Mutations in a nanobody designed against a bacterial DUF7768 protein

The target was a bacterial DUF7768 domain-containing protein.

Target sequence: MNITKTNETNIEQKKSEEKKIVFICSPFAGDIEGNTERARRYGRFAVTKNAIPIIPHLMYPQFLCEDEPEERKLGLAMGLVLLSKCQELWVFGGKVTSGMAVEIDKAKSVNMPIRYFDTHCKPVGGMR

Starting nanobody, numbered sequentially along the chain: EVQLVESGGGLVQAGESLRLSCAASGSISSAVAVGWYRQPPGKQREGVAAITLLGFISYAESVKGRFAISKANAKNTVYLQMNSLRPEDTAVYYCKVRLGLKLYWGQGTQVTVSS

The predicted pose of the binder on its target:
């Protein structure tokens, strides 16, 4: 019976220690180089918190043009699909862009936990 | 890293045509977007025409029906065919290529359209 109890405990502990998949919500447009560098730092921060970061604005701009309205709509739509597969939304910085607002509204509509951080990855008020 | 060199500018009369070329030192087949911008005398640089990787083509309202952008991937070259030129088309024309997140600009070519 020790083997069975040990296996059940290990399975339960593995489930409780599974990493959360989190969507990184931060600006991209405007200061693209600065916003990209900040997004990389937010991704690293999520990793240090034992989370799996999803950061579409580090990926999609490699092959989608945000200045083209149809490609911007496509990128936003695909990002919302990825958001729906995440467990939490993590919002960085104090300024909420129009694209970020769409992501925040979506997370609220499905009662997804939202966490807010400043640009130095320090928690700020608003949620748990 | 990519260098862009524009050519084909010059002095022309109103109503005439010019074809601008932008030669890239490397492949532009996977460029997110390629396009042309212009800076008229004393004005800010403005977009003229662009092609995205997915094939969307856009033009400024002032040039629609007169200008045509194209891209020859095998030659790493972007073109701007400019027909029915007007004096207000006078500007320095710049090629722009975006590869991933990097933006590349040419040094520009002067187009002057006399009345």

All structures and binding outcomes reported here were computed predictions, with no affinity measurements behind them.

The first round mutated nanobody Thr52 to Gln, Arg98 to Met and Leu101 to Phe, and came out far behind the starting design in the prediction. Thr52, in CDR2, had touched target Cys65 and Glu68 and hydrogen-bonded to Glu71. In CDR3, Arg98 had hydrogen-bonded to the backbone of target Pro61, and Leu101 had rested against target Phe28 and Pro61. The variant could not be placed reliably. Methionine cannot supply arginine's hydrogen bond, but the three effects were not separable.

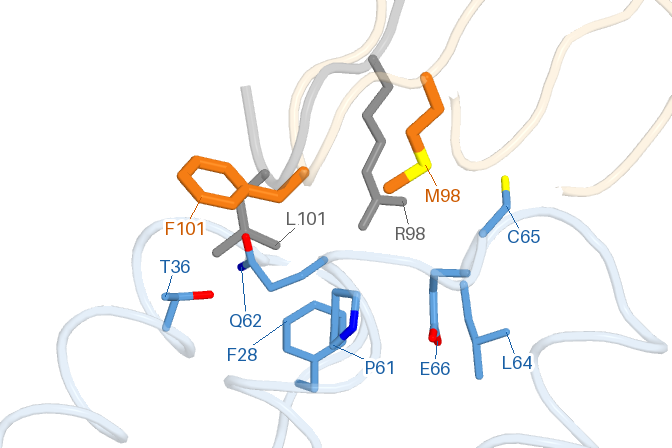
Leu101 to Phe and Arg98 to Met, with old side chains in gray, new ones in orange and target residues, including Phe28, Pro61 and Glu66, in blue. Each close-up shows one of several predicted models, with close polar atoms joined by dashes; the description keeps to bonds found in a majority of the models.

Mutating Gly100 to Glu in CDR3 was predicted to diminish binding. The glycine had only grazed target Pro61 and Gln62, and the variant's position was uncertain. The loop may have needed glycine's flexibility, or the site may have disfavored an acid.

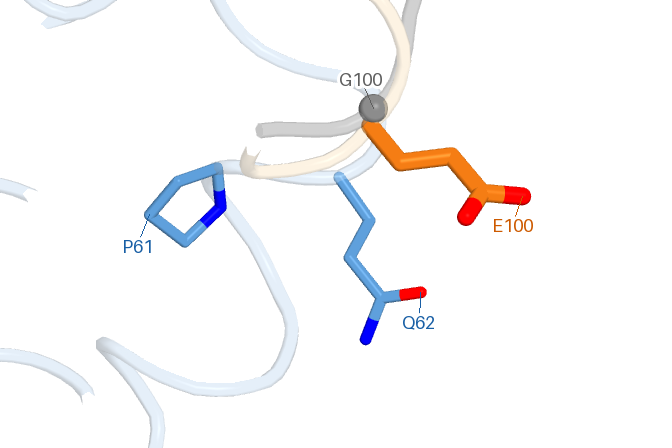
Gly100 to Glu beside target Pro61 and Gln62.

Phe56 to Asp, in CDR2, ranked lower than the starting design. The ring had lain against target Glu68, Glu70 and Glu71, whereas the aspartate variant had no dependable binding mode. The mutation removed a broad packing surface and probably added repulsion from these acidic residues.

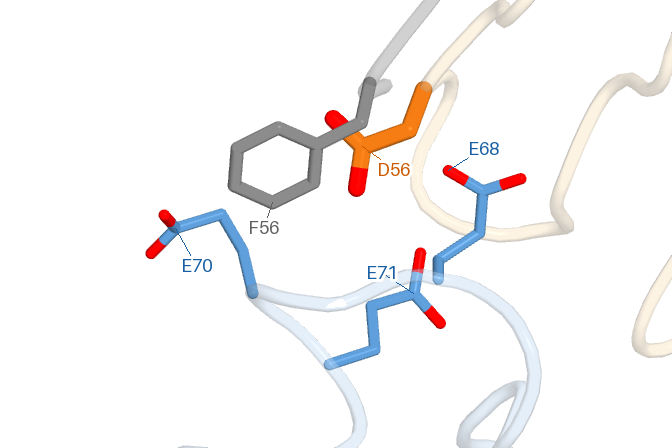
Phe56 to Asp with target Glu68, Glu70 and Glu71.

The next round combined Ala33 to Ser, Thr52 to Ser and Phe56 to Arg, and was predicted to be damaging. Ala33, in CDR1, had contacted target Cys65, next to the glutamates covered by the two CDR2 residues. Arginine might have complemented their charge, yet no convincing complex emerged. Lost packing was a possible cause, though no one mutation could be blamed.

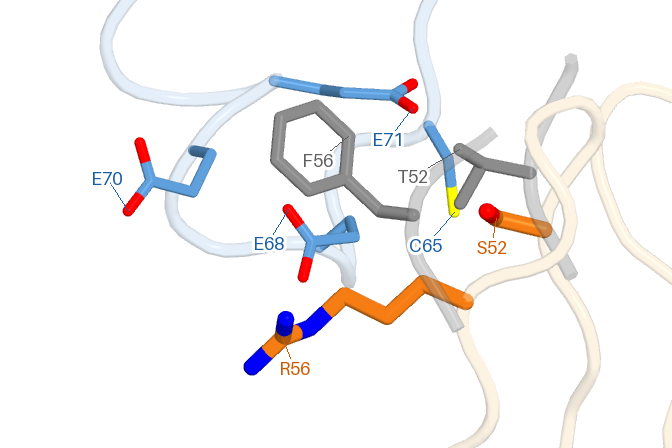
Phe56 to Arg and Thr52 to Ser near target Cys65, Glu68, Glu70 and Glu71.

With Ala33 to Phe, Gly100 to Asp and Leu101 to Trp, the nanobody ranked far lower. The original residues had sat by target Cys65, Pro61, Gln62 and Phe28, and their replacements could not be located with confidence. Two large rings may have crowded the interface, and position 100 had again received an acid.

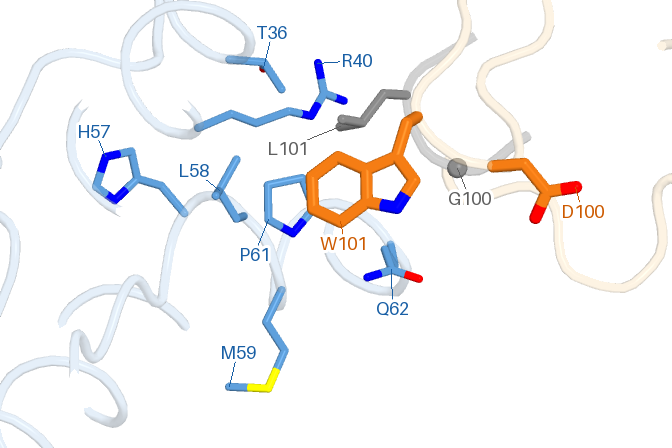
Leu101 to Trp and Gly100 to Asp near target Thr36, Leu58, Pro61 and Gln62.

Arg98 to Gly came out behind in the prediction. It removed the side chain that had hydrogen-bonded to the backbone of target Pro61, and left the complex poorly defined. This single mutation suggested that the arginine helped anchor CDR3.

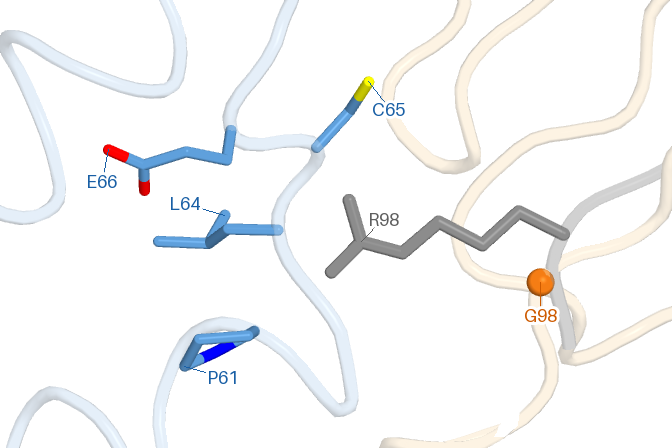
Arg98 to Gly with target Pro61, Leu64, Cys65 and Glu66.

Ala33 to Ser was predicted to be tolerated, ranking about level with the starting design, and was not kept. Alanine's contact with target Cys65 became marginal with serine. That contact apparently mattered little, which pointed to the CDR2 mutations as the likelier trouble in the earlier combination containing Ser33.

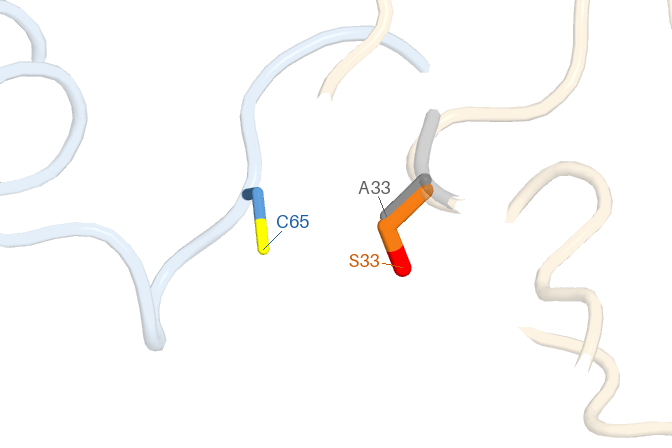
Ala33 to Ser next to target Cys65.

A variant carrying Ala33 to Met, Arg98 to Tyr and Leu101 to Ile ranked lower. The former contacts with target Cys65, Pro61 and Phe28 could not be confirmed because its placement was unreliable. Losing Arg98 had already been unfavorable alone, so the result said little about the other two mutations.

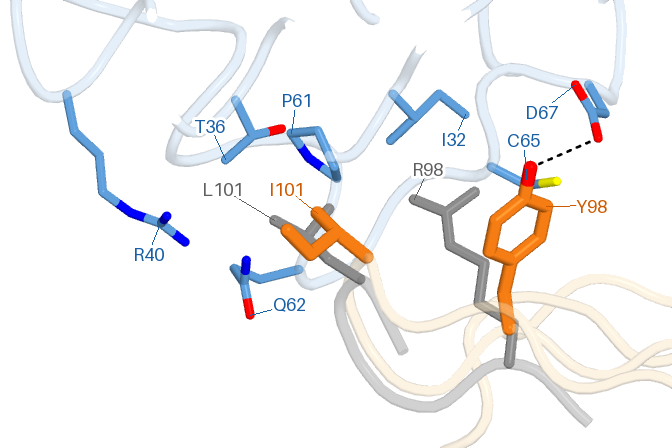
Leu101 to Ile and Arg98 to Tyr near target Ile32, Pro61, Gln62 and Cys65.

Leu53 to Ala, in CDR2, was predicted to boost binding, and this variant became the best design so far. Leucine had only brushed target Phe63, while alanine lightly touched both Phe63 and Glu71. Such faint contacts did not explain the gain, although a smaller side chain may have let the loop settle more comfortably.

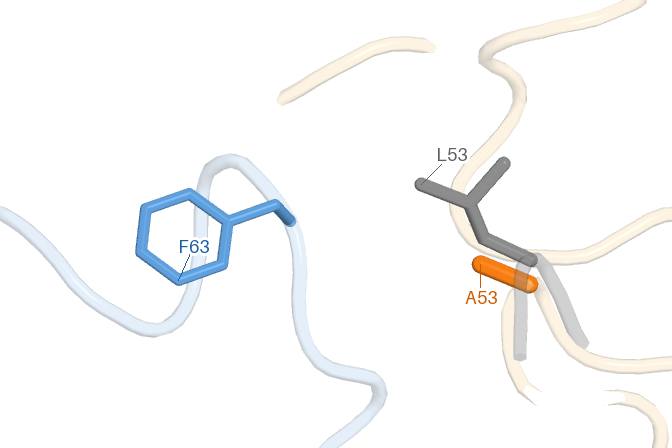
Leu53 to Ala beside target Phe63.

On the Ala53 background, Phe56 to Arg came out far behind in the prediction. The ring's contacts with target Glu68, Glu70 and Glu71 gave way to an unresolved binding mode. Both charges had now been unfavorable here, suggesting that a flat ring lying against the carbon portions of the glutamates mattered more than charge pairing.

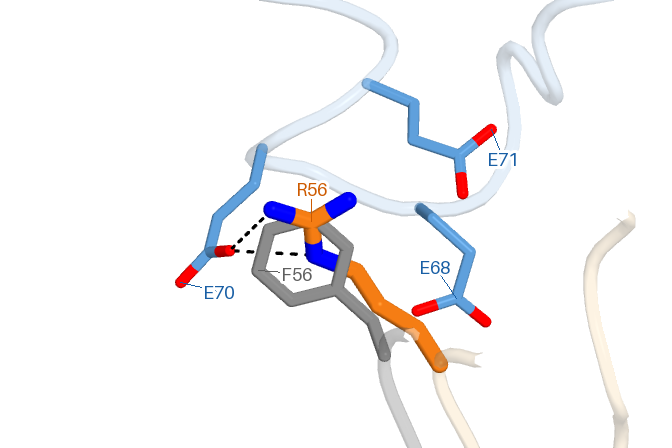
Phe56 to Arg with target Glu68, Glu70 and Glu71.

Thr52 to Tyr together with Phe56 to Tyr was predicted to be strongly advantageous, and both entered the best design so far. Tyr52 lay against target Cys65 and Glu68 but lacked threonine's hydrogen bond to Glu71, which instead bonded to the backbone of nanobody Ala53. Tyr56 retained the contacts with target Glu68, Glu70 and Glu71. The larger ring at 52 and the new backbone bond plausibly improved the fit, though neither mutation was tested alone.

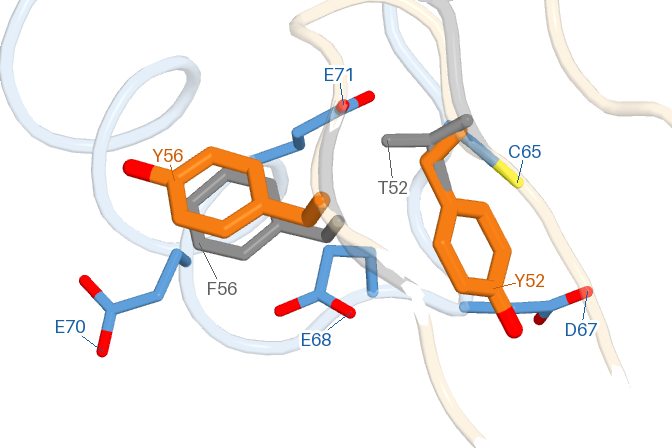
Thr52 to Tyr and Phe56 to Tyr with target Cys65, Asp67, Glu68, Glu70 and Glu71.

Arg98 to Trp ranked far lower than the best design so far. By this stage the arginine formed a salt bridge with target Glu66 as well as its bond to the Pro61 backbone. The tryptophan variant found no clear position on the target, consistent with a rigid, uncharged ring being unable to replace a long, positive hydrogen-bond donor.

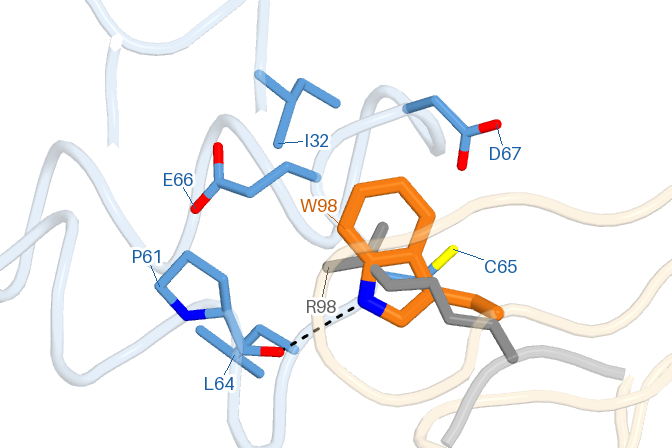
Arg98 to Trp near target Pro61, Leu64, Cys65 and Glu66.

The following round introduced Ala33 to Leu, Tyr56 to Phe and Leu101 to Phe; it came out ahead in the prediction, and all three were carried forward. Leu33, like the alanine in the preceding design, only skimmed target Cys65, and Phe56 covered the same glutamates as tyrosine. Phe101 kept leucine's contacts with target Phe28 and Pro61 and also reached Ile32, Thr36, Leu58 and Gln62. Nanobody Tyr52 gained contact with target Asp67. Fuller coverage of the largely hydrophobic patch by Phe101 was the likeliest source of the gain, but was not isolated. Phe101 had also appeared in the first round, whose loss may therefore have come from the accompanying mutations.

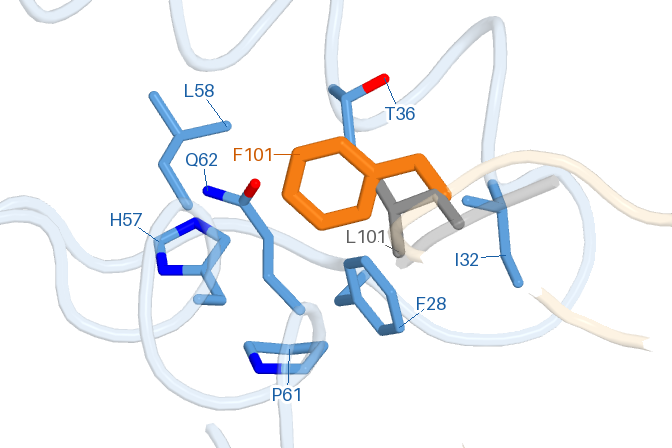
Leu101 to Phe among target Phe28, Ile32, Thr36, His57, Leu58, Pro61 and Gln62.

Leu33 to Trp was predicted to diminish binding sharply. Leucine had made only glancing contact with target Cys65, and with tryptophan the complex could not be modelled confidently. Since alanine, serine and leucine had all been accommodated, the bulky ring probably exceeded the available space.

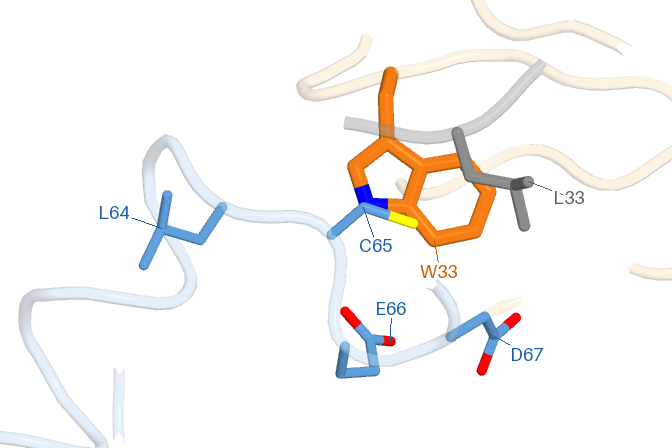
Leu33 to Trp near target Leu64, Cys65, Glu66 and Asp67.

Combining Tyr52 to Thr, Phe56 to Arg and Arg98 to Lys put the nanobody far behind in the prediction. The two rings had covered target Cys65, Asp67, Glu68, Glu70 and Glu71, while Arg98 had bonded to the backbones of target Pro61 and Leu64 and paired with Glu66. No trustworthy arrangement remained. Lysine preserves the charge but lacks arginine's forked hydrogen-bonding group; its effect was unclear, however, because Arg56 alone had been very unfavorable.

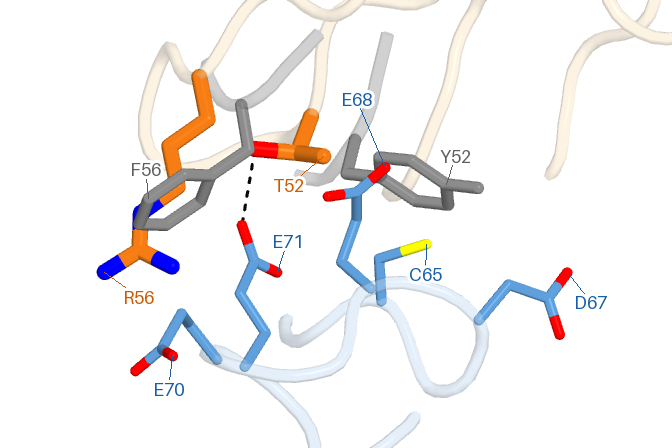
Tyr52 to Thr and Phe56 to Arg with target Cys65, Asp67, Glu68, Glu70 and Glu71.

Val32 to Leu, Leu33 to Ala and Phe101 to Arg were together predicted to be highly damaging. Nanobody Val32, in CDR1, had nestled against target Phe63, Leu64 and Cys65, Leu33 had contributed little contact, and Phe101 had covered the patch around target Phe28. The variant's placement was doubtful. A charge on that patch was a plausible cause, as was crowding at position 32.

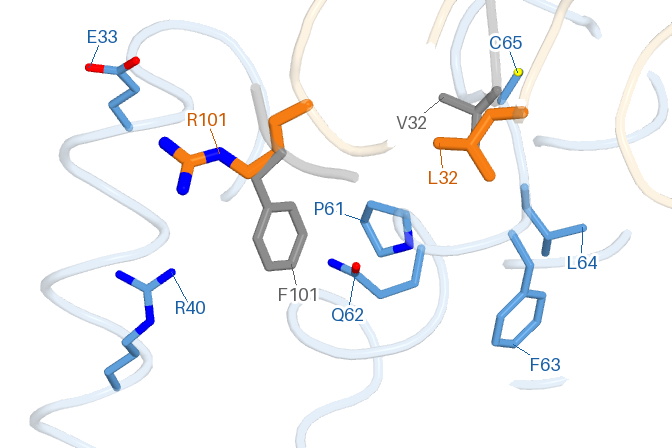
Phe101 to Arg and Val32 to Leu near target Pro61, Gln62, Phe63, Leu64 and Cys65.

A round with Tyr52 to Ile, Phe56 to Ile and Phe101 to Asp ranked far lower. It removed the rings from both the target's acidic stretch and its Phe28 patch, and yielded no credible complex. Branched isoleucines may have covered the former poorly, and aspartate would be costly to bury in the latter, but their shares of the loss were unknown.

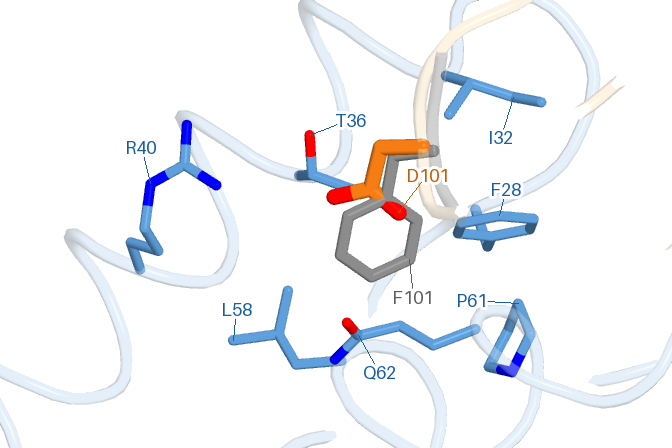
Phe101 to Asp, with the variant laid onto the earlier design's pose, near target Phe28, Ile32, Leu58 and Pro61.

The best design overall differed from the start by Ala33 to Leu, Thr52 to Tyr, Leu53 to Ala and Leu101 to Phe. It ranked far higher than the starting nanobody, and its interface was predicted with confidence.

Final sequence: EVQLVESGGGLVQAGESLRLSCAASGSISSAVLVGWYRQPPGKQREGVAAIYALGFISYAESVKGRFAISKANAKNTVYLQMNSLRPEDTAVYYCKVRLGFKLYWGQGTQVTVSS

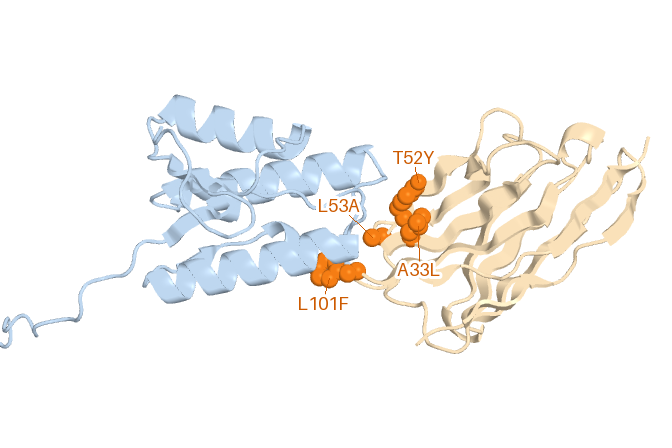
The whole final complex, with the target in pale blue, the nanobody in pale orange and side chains that differ from the start as orange spheres.

Against this target, the predictions favored aromatic packing on either side of an arginine anchor. In CDR2, they favored Tyr52 against target Cys65, Asp67 and Glu68, and Phe or Tyr at 56 over target Glu68, Glu70 and Glu71. A small residue was preferred at 53, and the backbones of nanobody Ala53 and Leu54 both hydrogen-bonded to target Glu71, with Leu54 also contacting target Leu64. In CDR3, they favored Arg98, bonded to the backbones of target Pro61 and Leu64 and paired with Glu66, and Phe101 on the patch around target Phe28, Ile32 and Leu58. In CDR1, Val32 supplied hydrophobic contact with target Phe63, Leu64 and Cys65, while position 33 accepted small or medium side chains. The support for Tyr52, Phe101 and Val32 came only from contacts and combined mutations.

The predictions disfavored replacing Arg98, putting either charge at 56 despite the acidic surface, an acid in place of Gly100, and a large ring at 33. Charged residues at 101 also appeared unsuitable, although they were tested only in combination.